Side-chain choices in a minibinder for an archaeal NUDIX protein

The target is a NUDIX domain-containing protein from a Candidatus Bathyarchaeota archaeon. The site is a surface of strands bordered by loops and part of a helix, and the binder is a 77-residue miniprotein that faces it with two helices.

Target sequence: MASNHREYPVRPVAAVSVLIKSGSKVLLIKRRFDPCSGKWSIPGGLIELGETVREAALREVYEETGLKVELDKLLNVVDYIEVDEKGSIRFHYILICFLAHVNGTPSVKPSEEVADTMWVEESEVLNYDITHSLRMILSKKQSAV

Starting binder sequence: NPETEGAGNLTEQERAAALDFLVEMFQLADEVEEDEEFMRIIRNAVQATLNLMRNEGATEAYVERMRQRALREKDLR

The two are predicted to dock like this:
Amino acid sequence: MASNHREYPVRPVAAVSVLIKSGSKVLLIKRRFDPCSGKWSIPGGLIELGETVREAALREVYEETGLKVELDKLLNVVDYIEVDEKGSIRFHYILICFLAHVNGTPSVKPSEEVADTMWVEESEVLNYDITHSLRMILSKKQSAV
Amino acid sequence: NPETEGAGNLTEQERAAALDFLVEMFQLADEVEEDEEFMRIIRNAVQATLNLMRNEGATEAYVERMRQRALREKDLR
Repeated sequence: MASNHREYPVRPVAAVSVLIKSGSKVLLIKRRFDPCSGKWSIPGGLIELGETVREAALREVYEETGLKVELDKLLNVVDYIEVDEKGSIRFHYILICFLAHVNGTPSVKPSEEVADTMWVEESEVLNYDITHSLRMILSKKQSAV
Repeated sequence: NPETEGAGNLTEQERAAALDFLVEMFQLADEVEEDEEFMRIIRNAVQATLNLMRNEGATEAYVERMRQRALREKDLR
């Protein structure tokens, strides 16, 4: 039985993500397992007890990609609210996205949860089958470097 | 117990999760310099969490103690 521990929360839940840039390119990862299996996203996940938001972001990047990055700045904060057909809140996330820059396109060592990775032109990201949350992150605020 | 007085129907786990979220939001606010849109999102998320506690029967005194505890703890993590 697959369990979605984040469904129907009693309060908003914070999640972190990192848009890793190399020049004009960004790193996408493809999720291996449901619910977003086969869709492209960026590294990220929930904040664990005792972590700061920046610590959680760095941990998720390392766990999912093997990269050790330095966070540049807070890129975006968005409300992700999904309501089911009965009008109940199925998901309520505060999505916190940091920007990180790297030199070149370093080798990625994906975790078991990551089916694939690629460096793509940032201008082309919306042409891929990306998660709704990534679409929201990219559409809310224009990039400021 | 004075510390849980006014918590209404909130379980211990729900109280801990709410505290953790409030701490996370106050830490995020420290990252947000003068971006009013980000501050608005943070304030709304904090308010939604406090309102959830009220909807579960928490008193205003309890809600305020939780807020103040989160403000103290944001620098300790």

Every structure and every verdict on binding here comes from a prediction, and none from a measurement. Each step makes one or more substitutions in the reference, the best design so far, and is judged against it. The starting binder is the first reference.

We begin in the binder's first helix, where A18 grazes target R11, and F21 lies against target R11, P12, V13, A14 and I94. What happens when A18W and F21W put tryptophan at both positions? The pair is disfavored by the calculation, and the binder can no longer be placed reliably. Two bulky rings may crowd this surface, though we cannot blame either one separately.

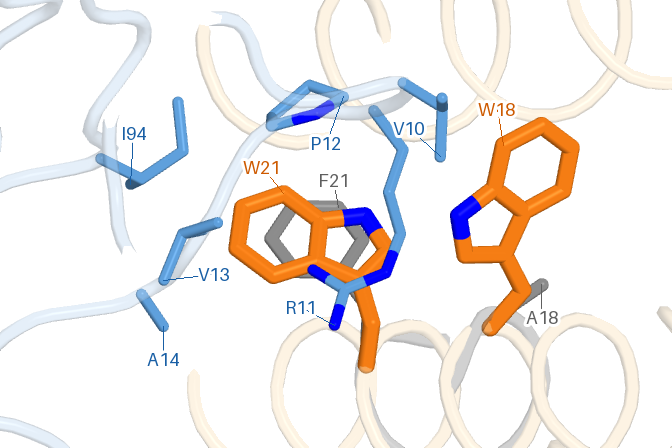
A18W and F21W are laid onto the reference pose near target R11, P12, V13, A14 and I94, with old side chains gray, new ones orange and target residues blue. Throughout, dashed lines are the polar contacts of just the one model drawn; a bond that most other predictions lack is treated as absent in the text.

Further along that helix, E31 rests against target R54 and forms a salt bridge with it. How does E31G fare? It brings a predicted loss, with no dependable model of the complex. Glycine removes the charge pair and also tends to loosen helices, so either effect could be responsible.

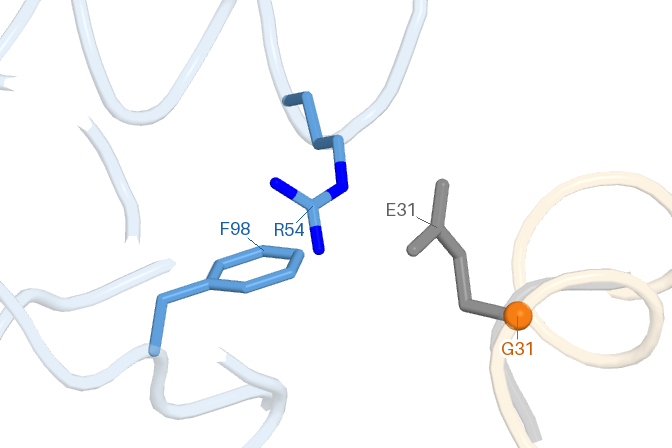
E31G is overlaid on the reference pose beside target R54 and F98.

Binder E14 has no consistent partner on the target. Does E14I make a difference? It does: the calculation disfavors it and leaves the docking uncertain. The contacts do not explain this result.

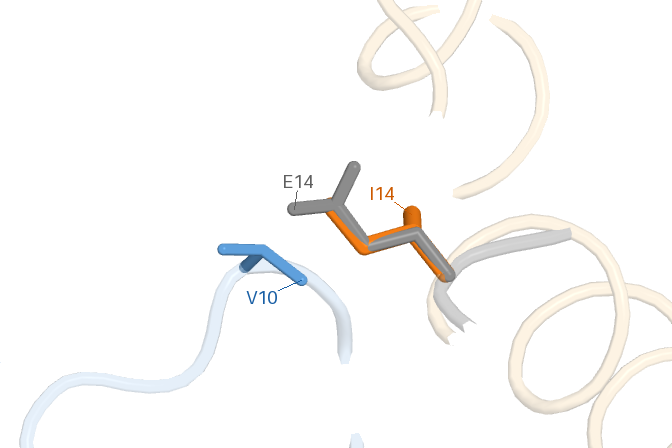
E14I is superimposed on the reference pose with target V10.

In the binder's second helix, I41 touches target V77 and D79, while A45 touches target I94. What should we expect from I41M together with A45E? The result is a predicted loss, with no trustworthy placement. A glutamate pressed against a hydrophobic residue could be costly, and methionine may fit less well than isoleucine, but this step cannot separate the two.

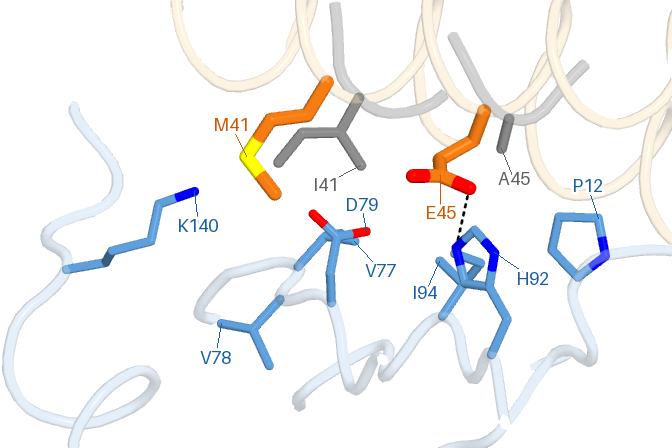
I41M and A45E appear among target P12, V77, V78, D79 and I94.

Return to binder F21, whose ring spans target R11 through A14 and reaches I94. What does F21Q do? It is disfavored by the calculation, and no clear binding arrangement emerges. A polar amide may be poorly suited to this largely nonpolar patch. The starting binder remains the reference.

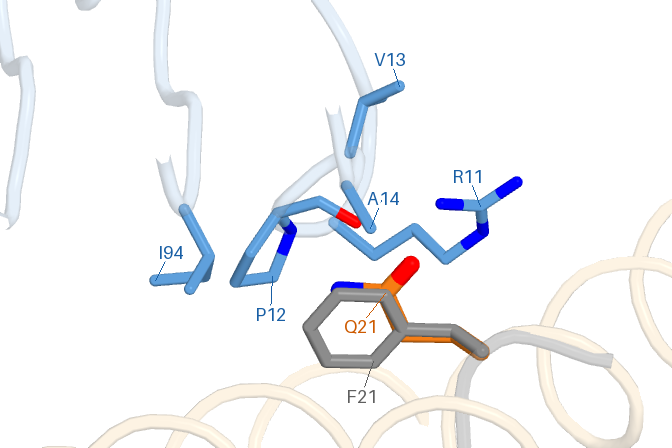
F21Q is laid onto the reference pose against target R11, P12, V13, A14 and I94.

Binder L52, in the second helix, meets V10 and R11 on a target loop. How does L52F compare? This is a predicted gain, and F52 enters the reference. The ring touches the same two residues, while binder A45 picks up a contact with target P12. A flat aromatic face plausibly covers the valine and the long arginine side chain better than leucine does.

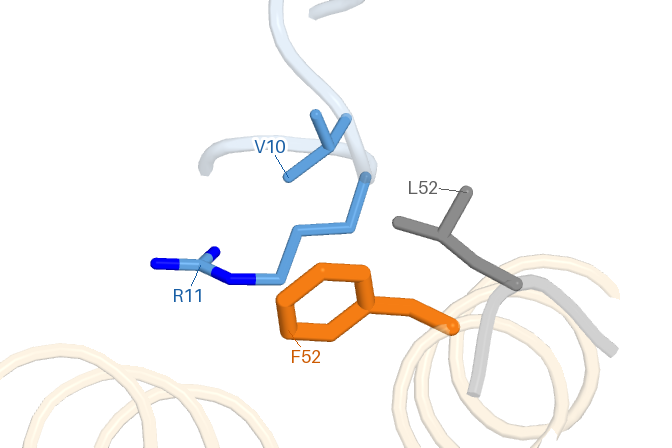
L52F is shown with target V10 and R11.

In this reference, binder F21 contacts target P12, V13, A14 and I94. What follows when F21G removes the side chain altogether? The prediction is about unchanged, and the reference keeps F21. The glycine only brushes target R11, but that arginine gains a backbone hydrogen bond with binder A17, a salt bridge with binder E24 and a contact with binder T49. E24 also loses touch with target V53.

The new interactions may compensate for the missing ring, with glycine allowing an adjustment that glutamine or tryptophan would obstruct. Those two were tried before F52 was present, however, so the comparison is imperfect.

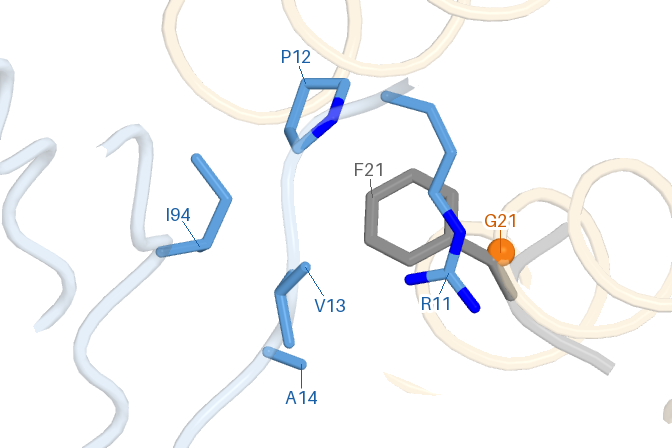
F21G is shown beside target R11, P12, V13, A14 and I94.

Binder A16 sits in the first helix without a lasting target contact. What comes of enlarging it with A16I? The calculation has no real preference, so alanine stays. The isoleucine does reach target L49, but apparently that extra contact is worth too little to matter.

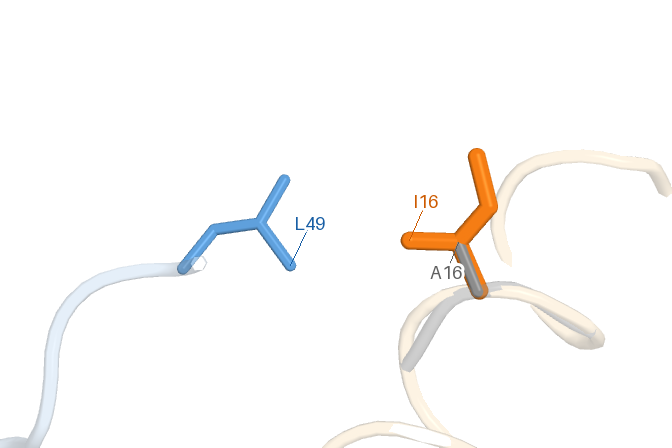
A16I appears next to target L49.

Now take two first-helix positions: binder A17 only skims target R11, and binder L28 nestles against target L74, V77 and I96. Where do A17E and L28I lead? Together they are favored by the calculation, and both are carried forward. E17 forms a salt bridge with target R11, while I28 keeps target L74 and I96 and trades V77 for V53. Pairing an acid with the arginine is an appealing explanation, though the altered hydrophobic packing could contribute too.

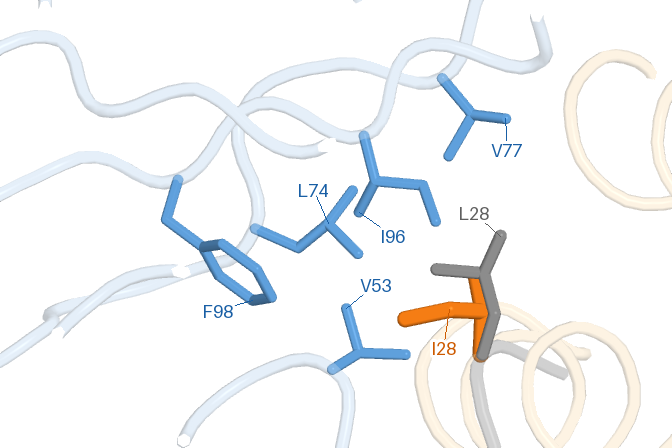
L28I is shown among target V53, L74, V77, I96 and F98.

Binder M25, also in the first helix, leans on target I94. How much does M25G change? It produces a large predicted loss, and the binder has no reliable position on the target. The methionine probably fills an important space over the hydrophobic strand, and glycine may weaken the helix as well.

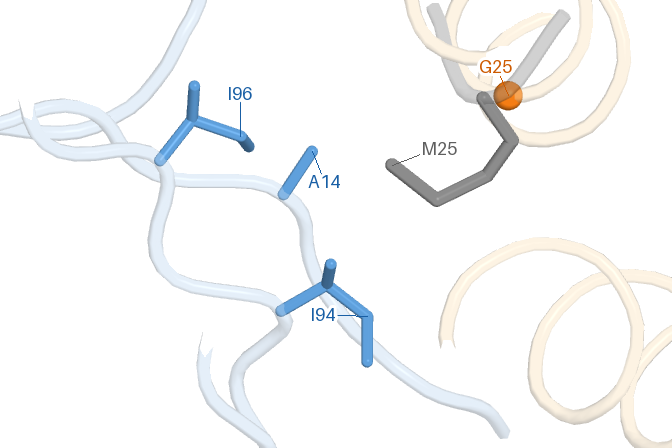
M25G is shown facing target A14, I94 and I96.

Binder E17 has its salt bridge to target R11, and R77, at the binder's tail, makes glancing contact with target T52. What is the effect of E17I with R77Q? The calculation strongly disfavors the pair. I17 hardly reaches target R11 and Q77 has no regular partner, although binder E37 gains a contact with target K140. Losing the salt bridge seems the likelier cause, but neither substitution is tested alone.

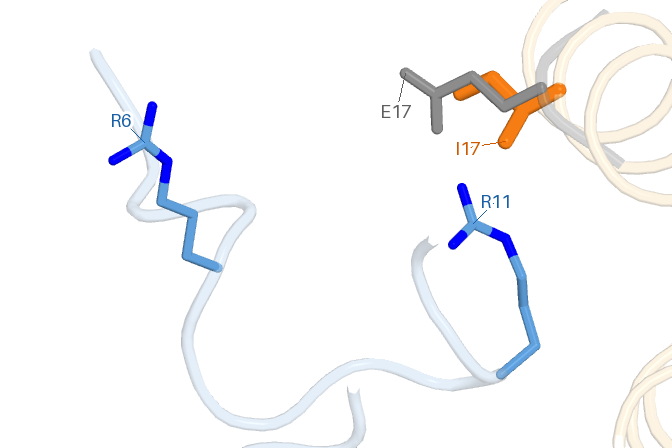
E17I appears with target R6 and R11.

Binder F52 covers target V10 and R11. With E17 and I28 now present, what does the reversal F52L do? It gives a predicted loss, so F52 stays. Leucine still touches both target residues, while binder I28 loses target L74. This agrees with the earlier comparison and suggests that the ring fits the loop better.

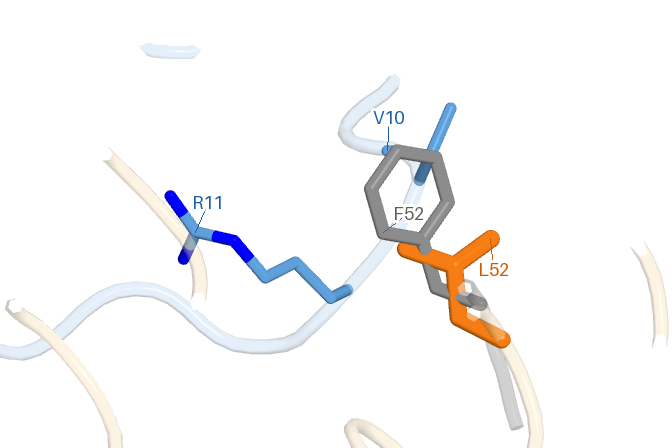
F52L is drawn against target V10 and R11.

Another binder ring, F38 in the second helix, lies on target strand residues N76 and V77. Which way does F38I go? It is favored by the calculation and joins the reference. I38 retains only target V77, and binder I28 loses its contacts with target V53 and L74. A compact side chain may sit more comfortably on the strand, but the contacts alone do not account for the gain.

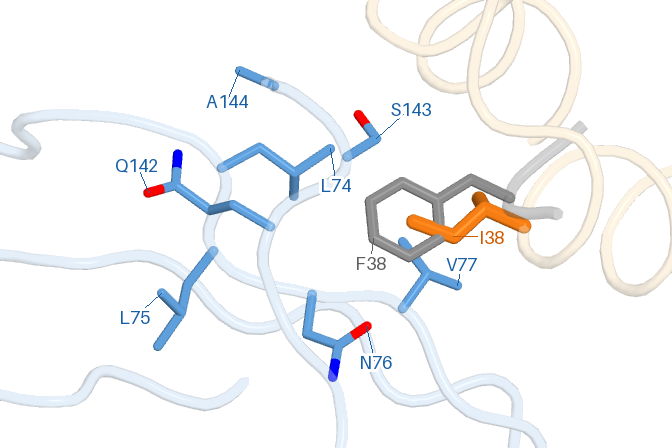
F38I is shown near target L74, L75, N76 and V77.

Suppose we make the same exchange at binder F52, over target V10 and R11. What does F52I give? The answer is a large predicted loss. Isoleucine keeps the contact with target R11 but gives up V10. Because it branches close to the backbone, it may be unable to span the two residues as leucine and phenylalanine do.

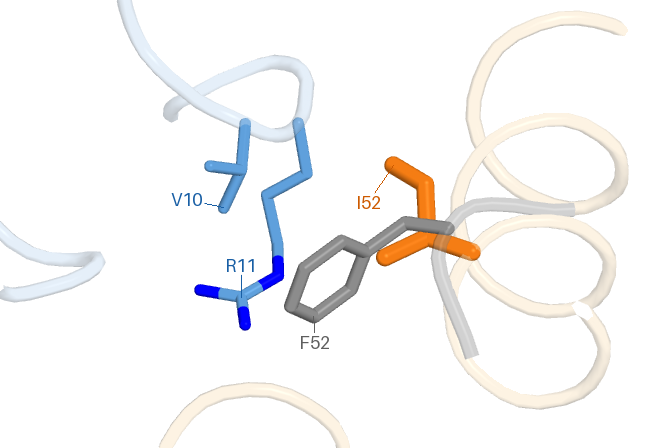
F52I appears beside target V10 and R11.

Binder D35 lies in the loop between the two helices and makes no persistent target contact. Does D35H shift the balance? The predicted result is much the same, and D35 is retained. Histidine forms a hydrogen bond to the backbone of target Q142 and touches both Q142 and A144. These lie near the end of the target chain, which may be too mobile to offer much support.

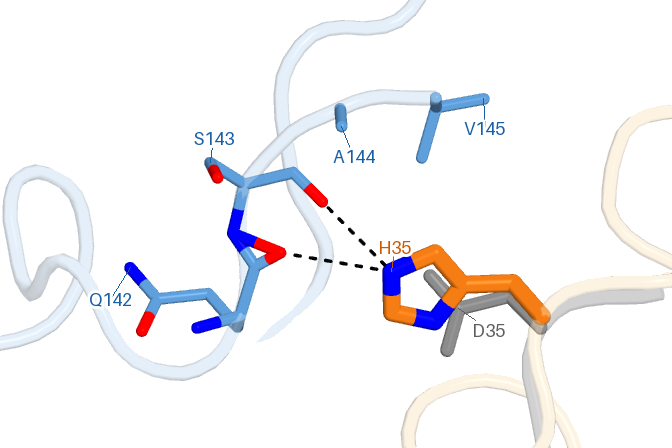
D35H is shown with target Q142, S143, A144 and V145.

Consider binder F52 again, still resting on target V10 and R11. What if F52Y adds a hydroxyl to the ring? The calculation rates the two about equally, and phenylalanine remains. Tyrosine keeps both contacts, which suggests that the shared aromatic ring is what sets these two apart from leucine and isoleucine.

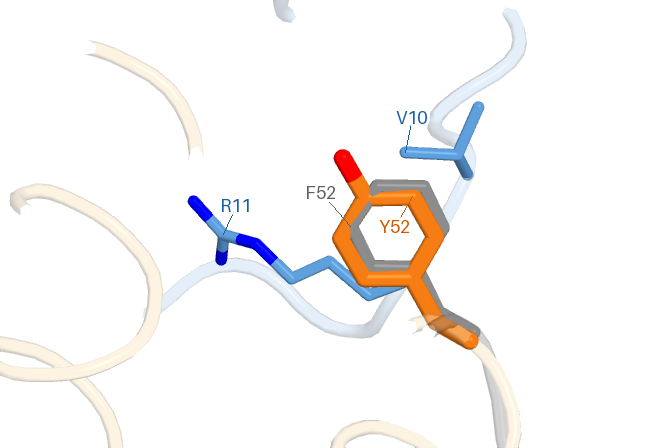
F52Y is drawn alongside target V10 and R11.

Binder E24, in the first helix, sits against target I47 and V53. How does E24I turn out? It yields a predicted gain and becomes part of the reference. I24 keeps both neighbors and adds target A14. All three are nonpolar, so isoleucine probably suits them better than a carboxylate, which is costly to shield from water.

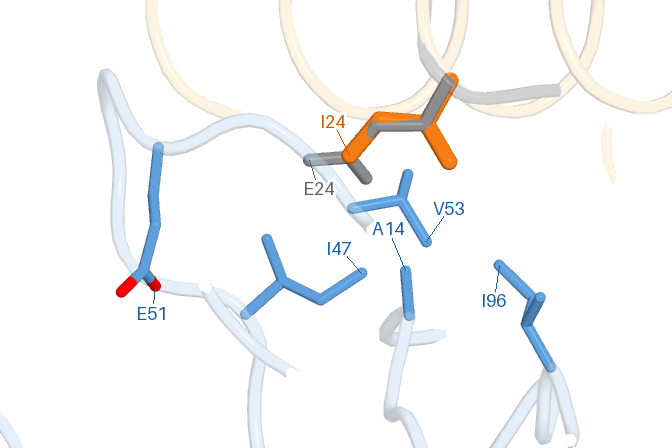
E24I is shown among target A14, I47, V53 and I96.

That design is the best of the series. It carries A17E, E24I, L28I, F38I and L52F, shows a large predicted gain over the start, and has a confidently modelled interface.

Final binder sequence: NPETEGAGNLTEQERAEALDFLVIMFQIADEVEEDEEIMRIIRNAVQATLNFMRNEGATEAYVERMRQRALREKDLR

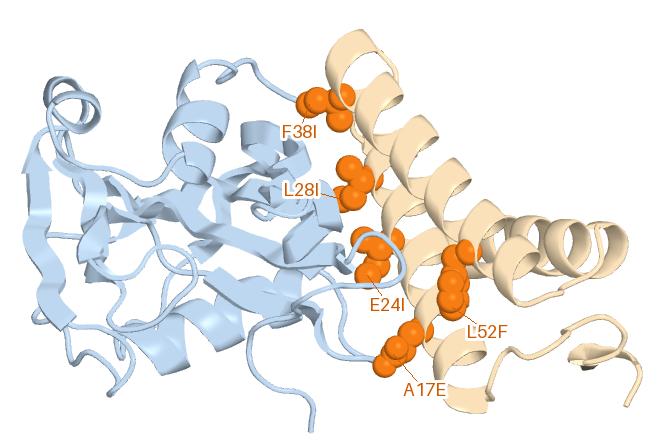
The whole final complex is shown with the target pale blue, the binder pale orange and the side chains that differ from the start as orange spheres.

So what does this target want from a binder? The predictions favor a hydrophobic center. From the binder's first helix, I24 meets target A14, I47 and V53, M25 meets I94, and I28 meets I96. From the second, a compact I38 rests on target V77, I41 spans V77 through D79 and I94, and a small A45 fits against P12 and I94. Binder F21 covers target P12 through A14 and I94, although glycine is tolerated there in a design carrying F52.

Around that center, the predictions favor an aromatic ring, phenylalanine or tyrosine, at binder position 52 over target V10 and R11. They also favor designs with acids facing the target's basic residues: binder E17 pairs with target R6 and R11, and binder E31 with target R54. Binder E37 pairs with target K140 too, though no step tests it.

The calculation argues against glycine at binder positions 25 and 31, glutamine at 21, isoleucine at 14, and leucine or especially isoleucine at 52. It also disfavors A18W with F21W, I41M with A45E, and E17I with R77Q, each known only as a pair. Extra contacts from binder positions 16 and 35 bring no predicted gain, so matching shape and chemistry within the site appears to matter more than widening it.